What a minibinder needs to hold a Pirin N-terminal domain-containing protein

The target is Pirin N-terminal domain-containing protein, from Pseudomonadota, and the binder is a 91-residue minibinder.

Target sequence: MTMQHRPRTHAPRAAIAAVQHGETMTRGTGFEALSFVHRQLDGLMDPLIMVDHFTMTEPTFSPHAHAGISAVSVLFADSTGSFRNRDSLGNDIELAPGDLYWLTTARGAVHDEAPTPGSQTHALQIFVNLPAAQ

Starting binder sequence: MSESKKIKAKATLESKNKSFLKILVEVLERILSIYYDAKADPDDKSGYARRYLYLEVEDSEEKKKKVSFFIQMLDSALGDEADIDFEFEDE

Structure prediction before any mutation:
């Protein structure tokens, strides 16, 4: 019986056969992310469309449309203040550290997200394609 | 023509943040149950914050590769906030 031990600092887990297309992204001084996007991976992330692991201290992106997906946001406990999420389905909620926001759309929704003034958001955001057969 | 044979798999999730780990397990169970009949364990039995997801995956190279890649990409995106280990159980 062989026990695998995983050290705290991540050495690359055995050479990955598939190309990993995660990108570090910044916008001004108030947004940094590590981003993985489906279009760069030739369908290997299906049903996963996008994963962002980010910090945000200022409104950064304009409201945007989603259709046929779930958008899932998880705020890490070291966030401060709140992260406001609004959508065209009628939701307007301020997420606190440790909160989960799950938006599922069939025909589409417009979604807006930004930290409230003075807040520091540290979060993971996952966009998932959901099969119609479910 | 053979009905798709399924193989069992296990994801092991660890995080120093137990509240985040609870959320992560809930999210992943919900996403993965759609495609792989995922079920989370009810308890943390380790000395560390550790949870398990049990999956049933079609025993084809295509399906095994897709689920492995899904898990690996998520593990990479999580960085130091959590670790996900994934293995197919011995047949």
């Amino acid at each position: 019986m062989t026990m695998q031990h995983r050290p705290r600092t991540h050495a690359p887990r055995a050479a990955i056969a598939a190309v990993q297309h995660g990108e570090t992204m910044t916008r001004g001084t108030g947004f940094e992310a590590l981003s993985f996007v489906h279009r760069q991976l030739d369908g290997l992330m299906d049903p996963l469309i996008m994963v962002d692991h980010f910090t945000m201290t200022e409104p950064t992106f304009s409201p945007h449309a989603h259709a046929g997906i779930s958008a899932v946001s998880v705020l890490f406990a070291d966030s401060t203040g709140s992260f406001r999420n609004r959508d065209s389905l009628g939701n307007d909620i301020e997420l606190a550290p440790g909160d989960l926001y799950w938006l599922t759309t069939a025909r589409g929704a417009v979604h807006d997200e930004a930290p409230t003034p003075g807040s520091q958001t540290h979060a993971l955001q996952i966009f998932v394609n959901l099969p119609a057969a479910q | 023509m053979s009905e798709s044979k399924k193989i069992k798999a296990k994801a092991t999730l660890e995080s120093k943040n137990k509240s985040f780990l609870k959320i992560l397990v809930e999210v992943l169970e919900r996403i993965l149950s759609i495609y792989y009949d995922a079920k989370a364990d009810p308890d943390d039995k380790s000395g560390y914050a550790r949870r398990y997801l049990y999956l049933e995956v079609e025993d084809s190279e295509e399906k095994k590769k897709k689920v492995s890649f899904f898990i690996q990409m998520l593990d990479s995106a999580l960085g130091d906030e959590a670790d996900i280990d994934f293995e197919f159980e011995d047949e």

Every structure and every effect on binding described here comes from a prediction model's own assessment of the interface, and none of it was measured.

Is it true, as my colleague thinks, that the I23E + D75P variant would bind the target more poorly than the parent sequence? Ile23 sits on the binder's first helix and rests against the target's Val74, Gly98 and Leu100. Asp75, on the second helix, has no steady partner on the target.

Prediction: Yes, it is expected to bind more poorly, and the parent sequence stays. The model no longer settles on a trustworthy placement for either new residue. A likely reason is that Glu23 brings a negative charge to a mostly nonpolar patch, though proline can also disturb a helix, and this step cannot separate the two.

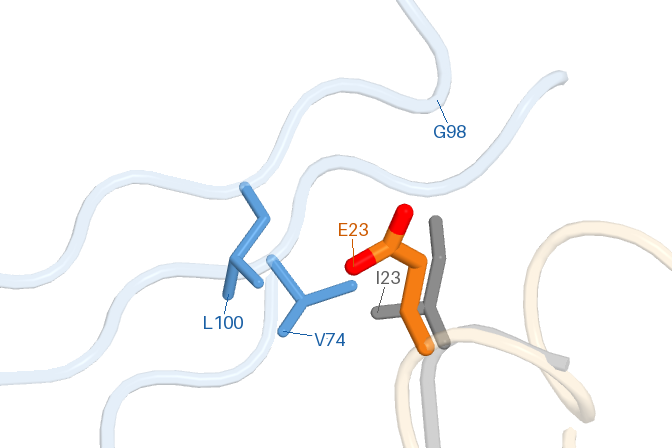
I23E laid onto the earlier design's pose, with the old side chain in gray, the new one in orange and the target's Val74, Gly98 and Leu100 in blue. The close-ups each come from a single predicted structure, whose polar contacts are dashed; some don't hold up in repeat predictions, and the text doesn't count them.

With R30M + F69W, does the binder become less sticky toward the target? Arg30, on the first helix, lies against the target's Trp102. Phe69, on the second helix, sits among the target's Leu41, Leu44 and Met45.

Prediction: Yes, less sticky, so the parent sequence is unchanged. Neither Met30 nor Trp69 is placed with any confidence. Both replacements are nonpolar, so greasiness alone does not seem to be enough here. Tryptophan's extra bulk may be hard to fit at position 69, but the loss of arginine's charge at position 30 could matter as well.

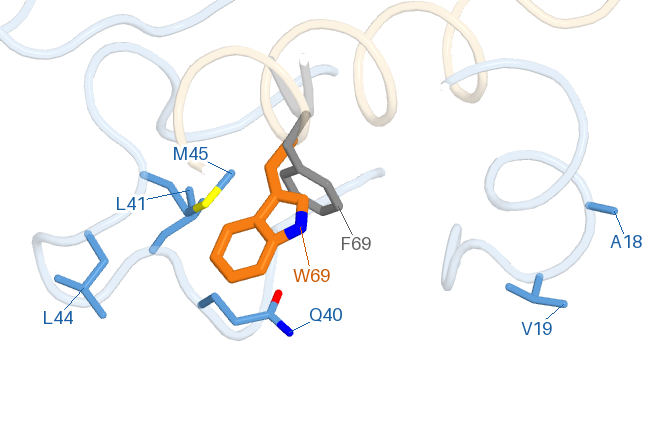
F69W beside the target's Leu41, Leu44 and Met45.

How should the Y35K + F69W variant be ranked against the parent sequence in binding the target? Tyr35, on the first helix, touches the target's Pro47 and Pro131, and its side chain hydrogen-bonds to the backbone of the target's Asn129. Phe69 is again the residue nestled against Leu41, Leu44 and Met45.

Prediction: Below the parent sequence, which is kept. Once more the model offers no dependable position for the new side chains. Lysine gives up the aromatic ring that tyrosine lays against two prolines, which probably hurts, but Trp69 is present too and the blame cannot be divided.

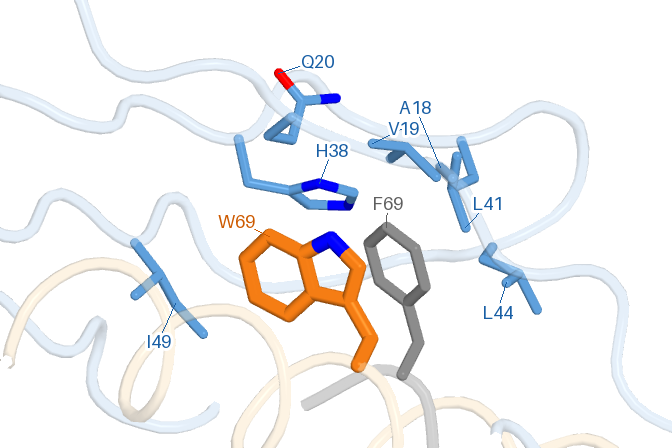
F69W, with the target's Leu41, Leu44 and Ile49 among the residues drawn.

Would the K16R + K65Y variant bind the target more poorly than the parent sequence, as my colleague suspects? Lys16 lies in a loop and Lys65 on the second helix. Neither has a lasting contact with the target.

Prediction: Yes, weaker binding is expected, and the parent sequence stays. Arg16 and Tyr65 both lack a reliable modelled position. Since neither original lysine was holding the target, the contacts do not explain this result.

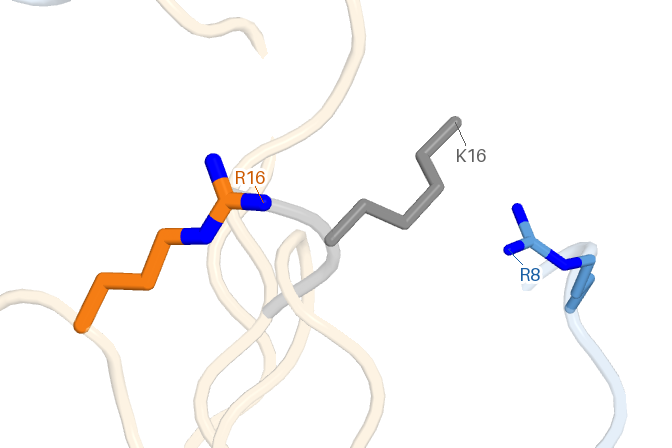
K16R laid onto the earlier design's pose, near the target's Arg8.

If both mutations in V27I + R30K are made, does the binder lose stickiness? Val27, on the first helix, is packed against the target's Val72, Leu100 and Trp102. Arg30, one helical turn further along, shares that Trp102.

Prediction: Yes, it is computed to be less sticky, and the parent sequence is retained. No firm contacts can be read for Ile27 or Lys30. These are gentle swaps, one nonpolar for nonpolar and the other positive for positive. Isoleucine's slightly larger size may be awkward in a close-packed spot, but that is only a guess.

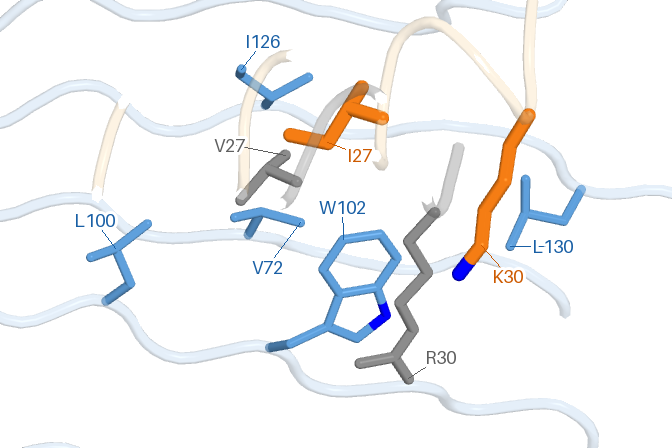
V27I and R30K near the target's Val72, Leu100 and Trp102.

Where should the R51Y variant rank against the parent sequence? Arg51 sits on the binder's third strand and has no steady contact with the target.

Prediction: Below it, so the parent sequence does not change. Tyr51 has no confidently modelled position at the interface. This mutation stands alone, so the drop belongs to it, yet the contacts give no reason. An effect on the binder's own fold is possible but not shown.

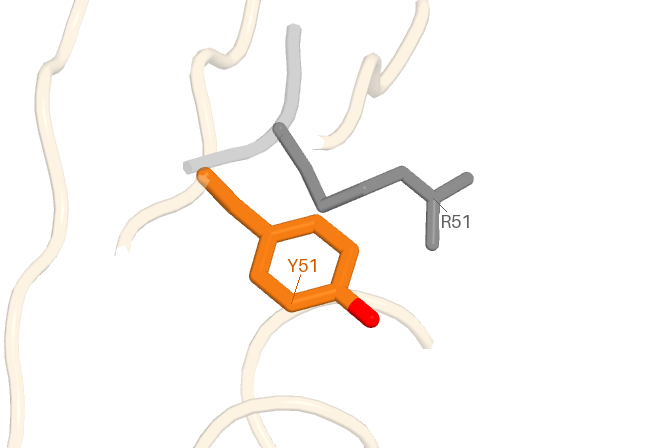
R51Y, where no target residue is close enough to be drawn.

Is my colleague's view sound that I34Q + E81A makes a poorer binder than the parent sequence? Ile34, near the end of the first helix, rests on the target's Pro131. Glu81, in a loop, lies against the target's Phe76.

Prediction: Yes, poorer binding is expected, and the parent sequence remains. The model cannot place Gln34 or Ala81 convincingly. Alanine is much smaller than glutamate and probably leaves less to set against Phe76. How much of the loss comes from Gln34 is unknown.

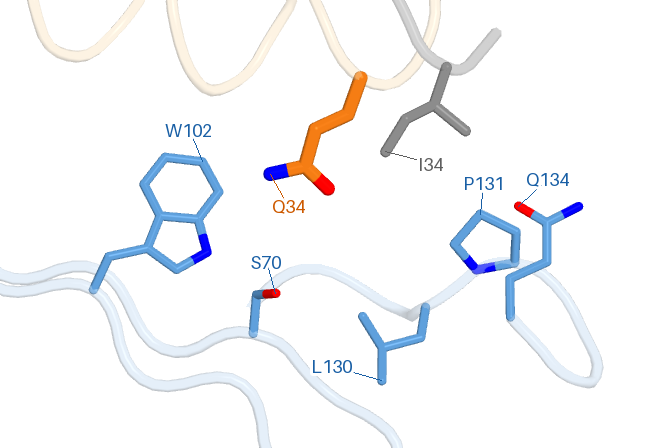
I34Q near the target's Trp102, Leu130 and Pro131.

Does the I84D + D85W variant become less sticky toward the target? Both residues are on the binder's fourth strand. Ile84 has no steady contact, while Asp85 forms a salt bridge with the target's Arg13.

Prediction: Yes, less sticky, and the parent sequence carries on. Neither replacement gets a dependable position. Tryptophan has no charge with which to answer Arg13, so losing that pairing is a plausible cause, although the change at position 84 may contribute.

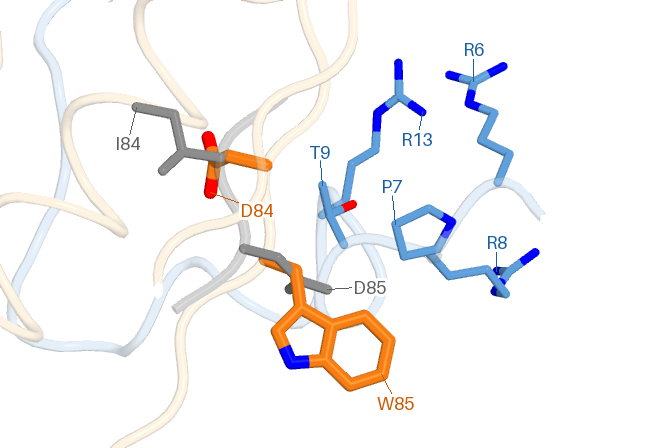
I84D and D85W near the target's Arg8 and Arg13.

How does Y35F compare with the parent sequence in binding the target? Tyr35 is the first-helix residue that touches the target's Pro47 and Pro131 and whose side chain hydrogen-bonds to the backbone of Asn129. Phenylalanine differs from it only by lacking the hydroxyl group.

Prediction: Below the parent sequence, which stays in place. Phe35 has no position the model is sure of. Because this is a single mutation that keeps the ring, the missing hydroxyl and its hydrogen bond are the likely cause.

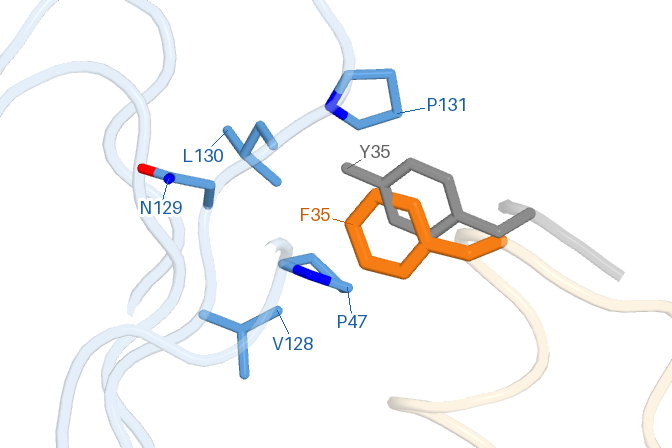
Y35F beside the target's Pro47, Asn129 and Pro131.

Would my colleague be justified in expecting L74I + G79E to bind more poorly than the parent sequence? Leu74, on the second helix, only grazes the target's Val51 and Ile126. Gly79, in the loop that follows, just reaches the target's His53.

Prediction: No, it is expected to bind far more strongly, and it becomes the new parent sequence. Ile74 now sits firmly against Val51 and Ile126. Glu79 rests on the target's Leu34 and His53 and hydrogen-bonds to His53. Elsewhere, the side chain of Gln72 gains a hydrogen bond to the backbone of the target's Ala18. Glutamate probably helps by giving a bare glycine position a side chain that can reach the target, but the two mutations were not tested apart.

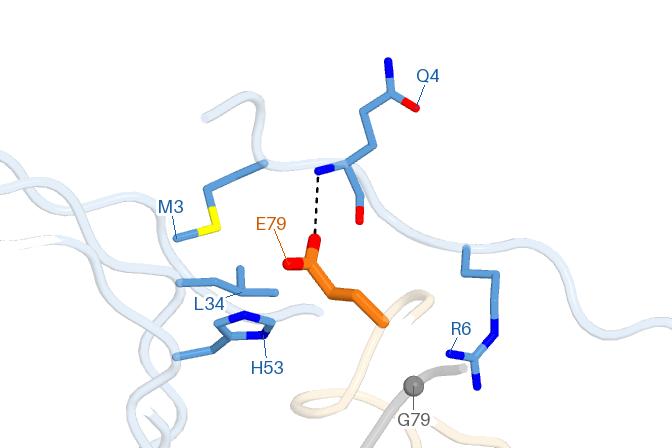
G79E near the target's Met3, Leu34 and His53.

With V27A + E79L, does the binder grow less sticky toward the target? Val27 still packs against the target's Val72, Leu100 and Trp102. Glu79 is the recently introduced residue that contacts Leu34 and His53 and hydrogen-bonds to the latter.

Prediction: Yes, much less sticky, so the parent sequence is kept. Ala27 makes only light contact with Val72, Val74, Leu100 and Trp102. Leu79 still touches Leu34 and His53, but without the hydrogen bond. Phe69 gains contact with Met45, which does not rescue the design. Alanine is probably too small to fill valine's place, and the lost hydrogen bond may add to the cost.

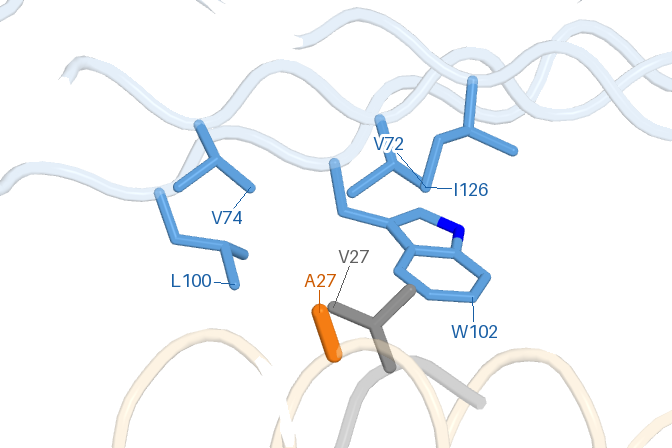
V27A among the target's Val72, Leu100 and Trp102.

How should F20K + F69M rank against the parent sequence? Phe20, at the start of the first helix, packs against the target's Val74 and Phe76. In the current parent sequence, Phe69 has only a light touch on the target's Gln20.

Prediction: Far below it, and the parent sequence stands. Neither Lys20 nor Met69 has a trustworthy modelled position. Replacing an aromatic ring with a charged chain beside Val74 and Phe76 is a likely source of trouble, though Met69 may share in it.

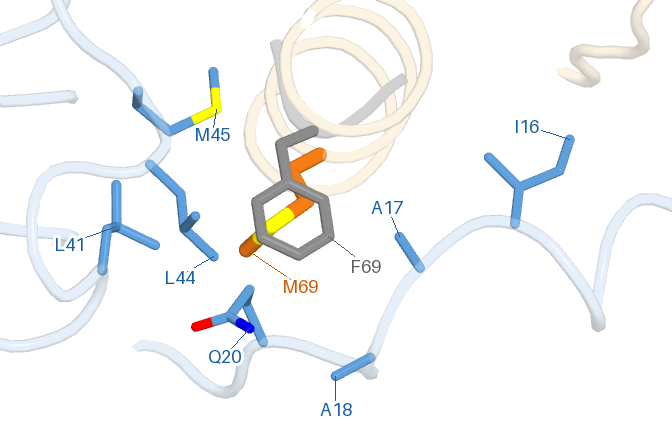
F69M near the target's Ala17, Leu41, Leu44 and Met45.

My colleague thinks Y35L + S76L will bind more poorly than the parent sequence; is that what the model says? Tyr35 now touches the target's Pro47 and keeps its side-chain hydrogen bond to the backbone of Asn129. Ser76, on the second helix, lies against the target's Phe36.

Prediction: Yes, far more poorly, and the parent sequence is unchanged. The contacts themselves look busy. Leu35 meets Pro47 and Leu130, Leu76 meets Gln20 and Phe36, and Phe69 picks up Leu41 and Met45. What is missing is the hydrogen bond to Asn129, which leucine's side chain cannot make. That may outweigh the added nonpolar contact, though Leu76 could also be at fault.

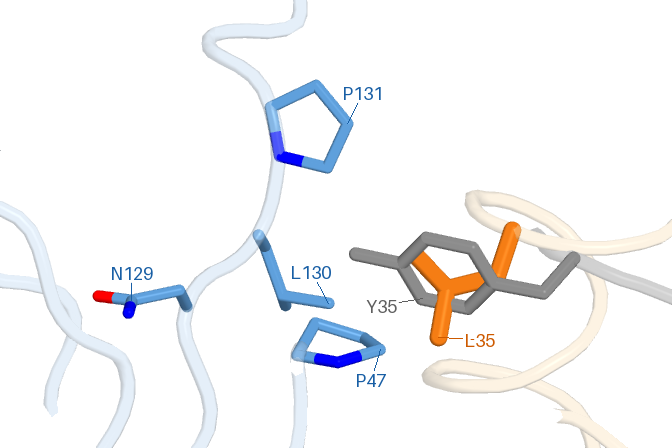
Y35L beside the target's Pro47, Asn129 and Leu130.

Does the I34H variant become less sticky toward the target? Ile34, on the first helix, rests against the target's Pro131.

Prediction: No, it becomes stickier, and I34H joins the parent sequence. His34 touches both Leu130 and Pro131. The gain comes even though Gln72 loses its hydrogen bond to the backbone of Ala18. Histidine's flat aromatic ring probably suits this proline-containing surface, and as the only mutation in this step it can take the credit.

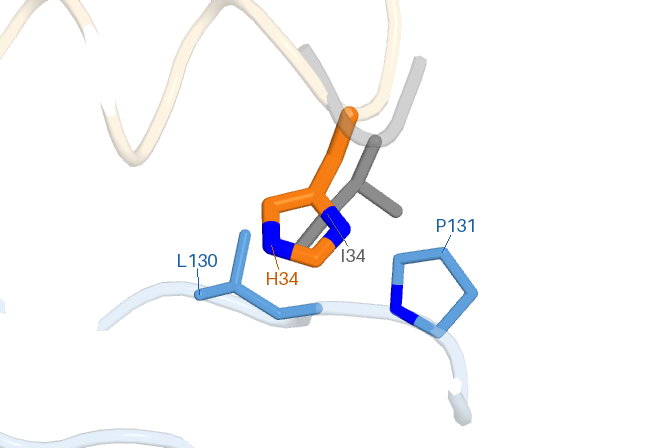
I34H against the target's Leu130 and Pro131.

Where does Q72L + M73F fall relative to the parent sequence? These neighbors are on the second helix. Gln72 brushes the target's Ala18, Val19 and Gln20, while Met73 packs against Gln20, Phe36 and Leu48.

Prediction: Far below, so the parent sequence stays. The model finds no dependable position for Leu72 or Phe73. Phenylalanine is bulkier and stiffer than methionine and may not fit the same space, but the result does not say which mutation costs more.

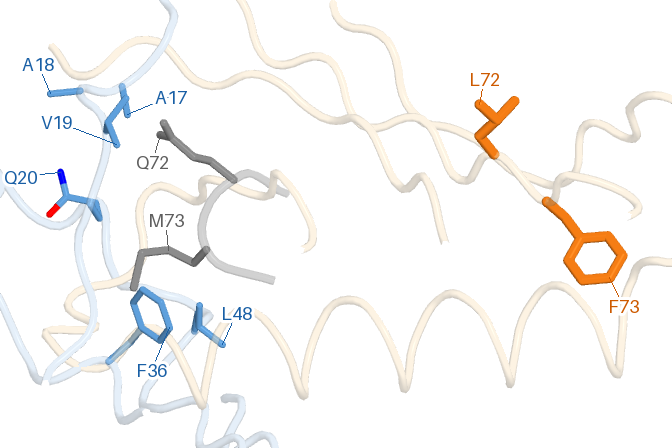
Q72L and M73F laid onto the earlier design's pose, near the target's Gln20, Phe36 and Leu48.

Is it likely, as my colleague holds, that I74V + E91T weakens binding relative to the parent sequence? Ile74, on the second helix, packs against the target's Val51 and Ile126. Glu91, the binder's final residue, has no steady contact.

Prediction: Yes, binding is expected to be far weaker, and the parent sequence is kept. Val74 and Thr91 both lack a confident position. Valine is one carbon smaller than isoleucine and perhaps fills the site less well. Since Glu91 touches nothing steadily, position 74 is the more natural suspect, but that is not proven.

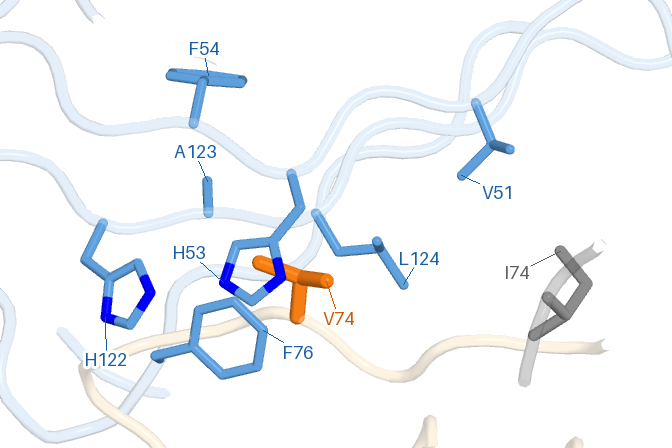
I74V laid onto the earlier design's pose, with the target's Val51, His53 and Leu124 among the residues drawn.

With N17D + I23N, does the binder become less sticky? Asn17, in the loop before the first helix, barely reaches the target's Ala77. Ile23, on that helix, now packs against the target's Val74.

Prediction: No, it becomes stickier, and both mutations enter the parent sequence. Asp17 contacts Phe76 and Ala77, and its side chain hydrogen-bonds to the backbone of Ala77. Asn23 touches Leu100, and its side chain hydrogen-bonds to the backbone of Gly98. Elsewhere, Phe20 reaches Leu124, Glu81 reaches His122, and Asp83 forms a salt bridge with the target's Arg8, while Glu79 no longer packs against His53. The new hydrogen bonds probably help, but the gain belongs to the pair.

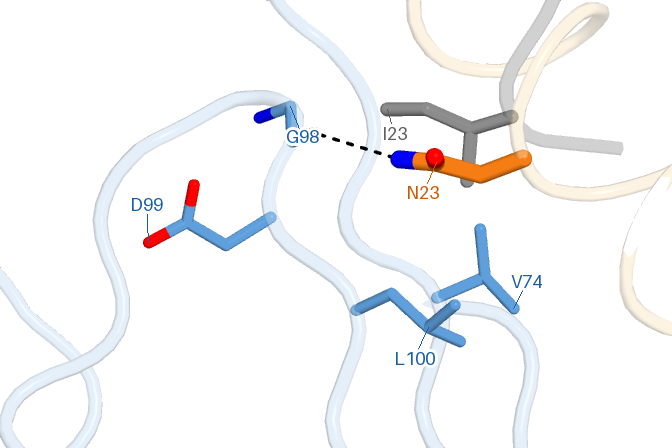
I23N near the target's Val74, Gly98 and Leu100.

How should the E87D variant be placed against the parent sequence? Glu87 is on the fourth strand and has no steady contact with the target.

Prediction: Level with it, so the mutation is not carried forward. Asp87 makes no steady contact either, and the one noted change is that Glu79 no longer packs against the target's Met3. Swapping one acidic residue for a slightly shorter one, away from the main contacts, would be expected to matter little.

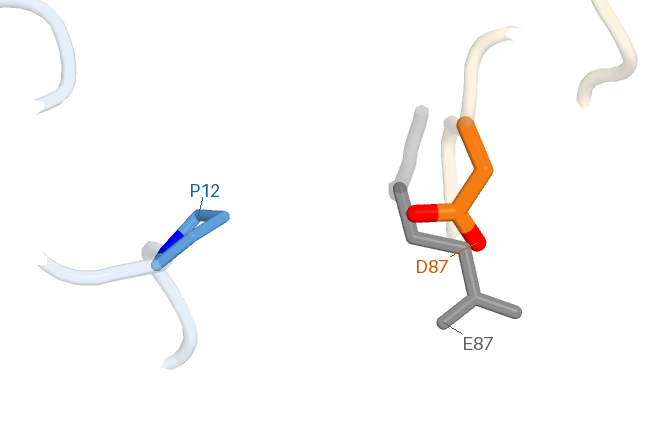
E87D near the target's Pro12.

Does L78H bind the target more poorly than the parent sequence, as my colleague believes? Leu78, at the end of the second helix, only brushes the target's His53 and Leu124.

Prediction: Yes, far more poorly, and the parent sequence stays. His78 brushes the same two residues, so the local contacts explain little. Around it, Asn23 gains Val74 and Glu26 gains Leu100, but Asp17 loses Ala77, Glu79 loses Met3, and Asp83 loses its salt bridge with Arg8. Histidine is more polar than leucine, which may unsettle this region.

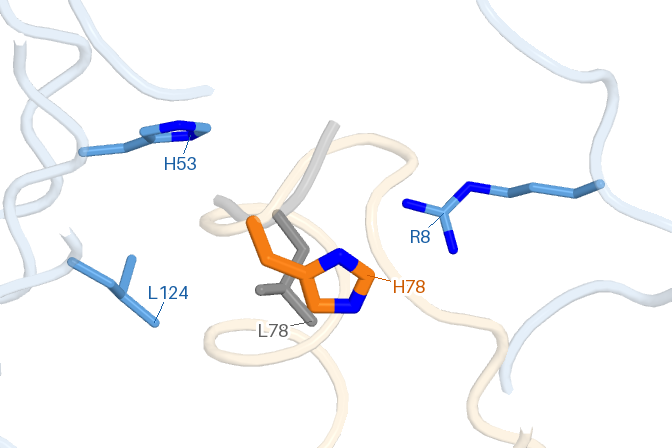
L78H near the target's Arg8, His53 and Leu124.

The best design overall is therefore the parent sequence carrying L74I, G79E, I34H, N17D and I23N, and it is predicted to bind far better than the starting binder.

Final binder sequence: MSESKKIKAKATLESKDKSFLKNLVEVLERILSHYYDAKADPDDKSGYARRYLYLEVEDSEEKKKKVSFFIQMIDSALEDEADIDFEFEDE

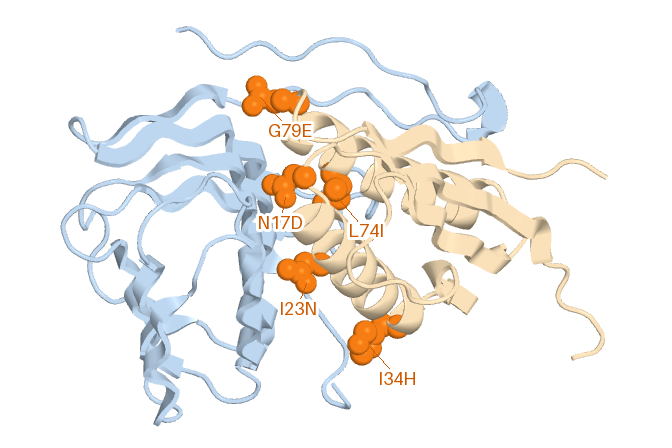
The whole final complex, with the target in pale blue, the binder in pale orange and the side chains that differ from the start as orange spheres.

What does this target want from a binder? On the first helix, the predictions favor nonpolar side chains that fit closely: Phe20 against Val74 and Phe76, and Val27 against Val72, Leu100 and Trp102. Both alanine and isoleucine at position 27 came with losses, though each had a partner mutation. Arg30 beside Trp102 also looks worth keeping, with the same caution. Tyr35 has the clearest case, because it offers both a ring for the prolines and a hydroxyl for the backbone of Asn129, and removing the hydroxyl alone was enough to lower the prediction. Histidine is favored at position 34. Asparagine is favored at position 23, where glutamate did poorly, although both of those results came from pairs.

On the second helix, the model favors Phe69, Met73 and Ile74 as they stand. Tryptophan or methionine at 69, phenylalanine at 73, and leucine or valine at 74 all belonged to weaker designs, always alongside another difference. Leu78 should stay nonpolar, even though it hardly touches the target.

Around the edge, acidic side chains suit the target's basic and polar spots. In the final model Asp75 and Asp83 pair with Arg8, Glu79 hydrogen-bonds to His53, and Asp17 holds the backbone of Ala77. The things to avoid are a charge facing the nonpolar patch, extra bulk where the packing is already close, and greasy replacements for side chains that make hydrogen bonds. Residues without contacts are not automatically free to change either, since R51Y alone lowered the prediction while E87D left it about level.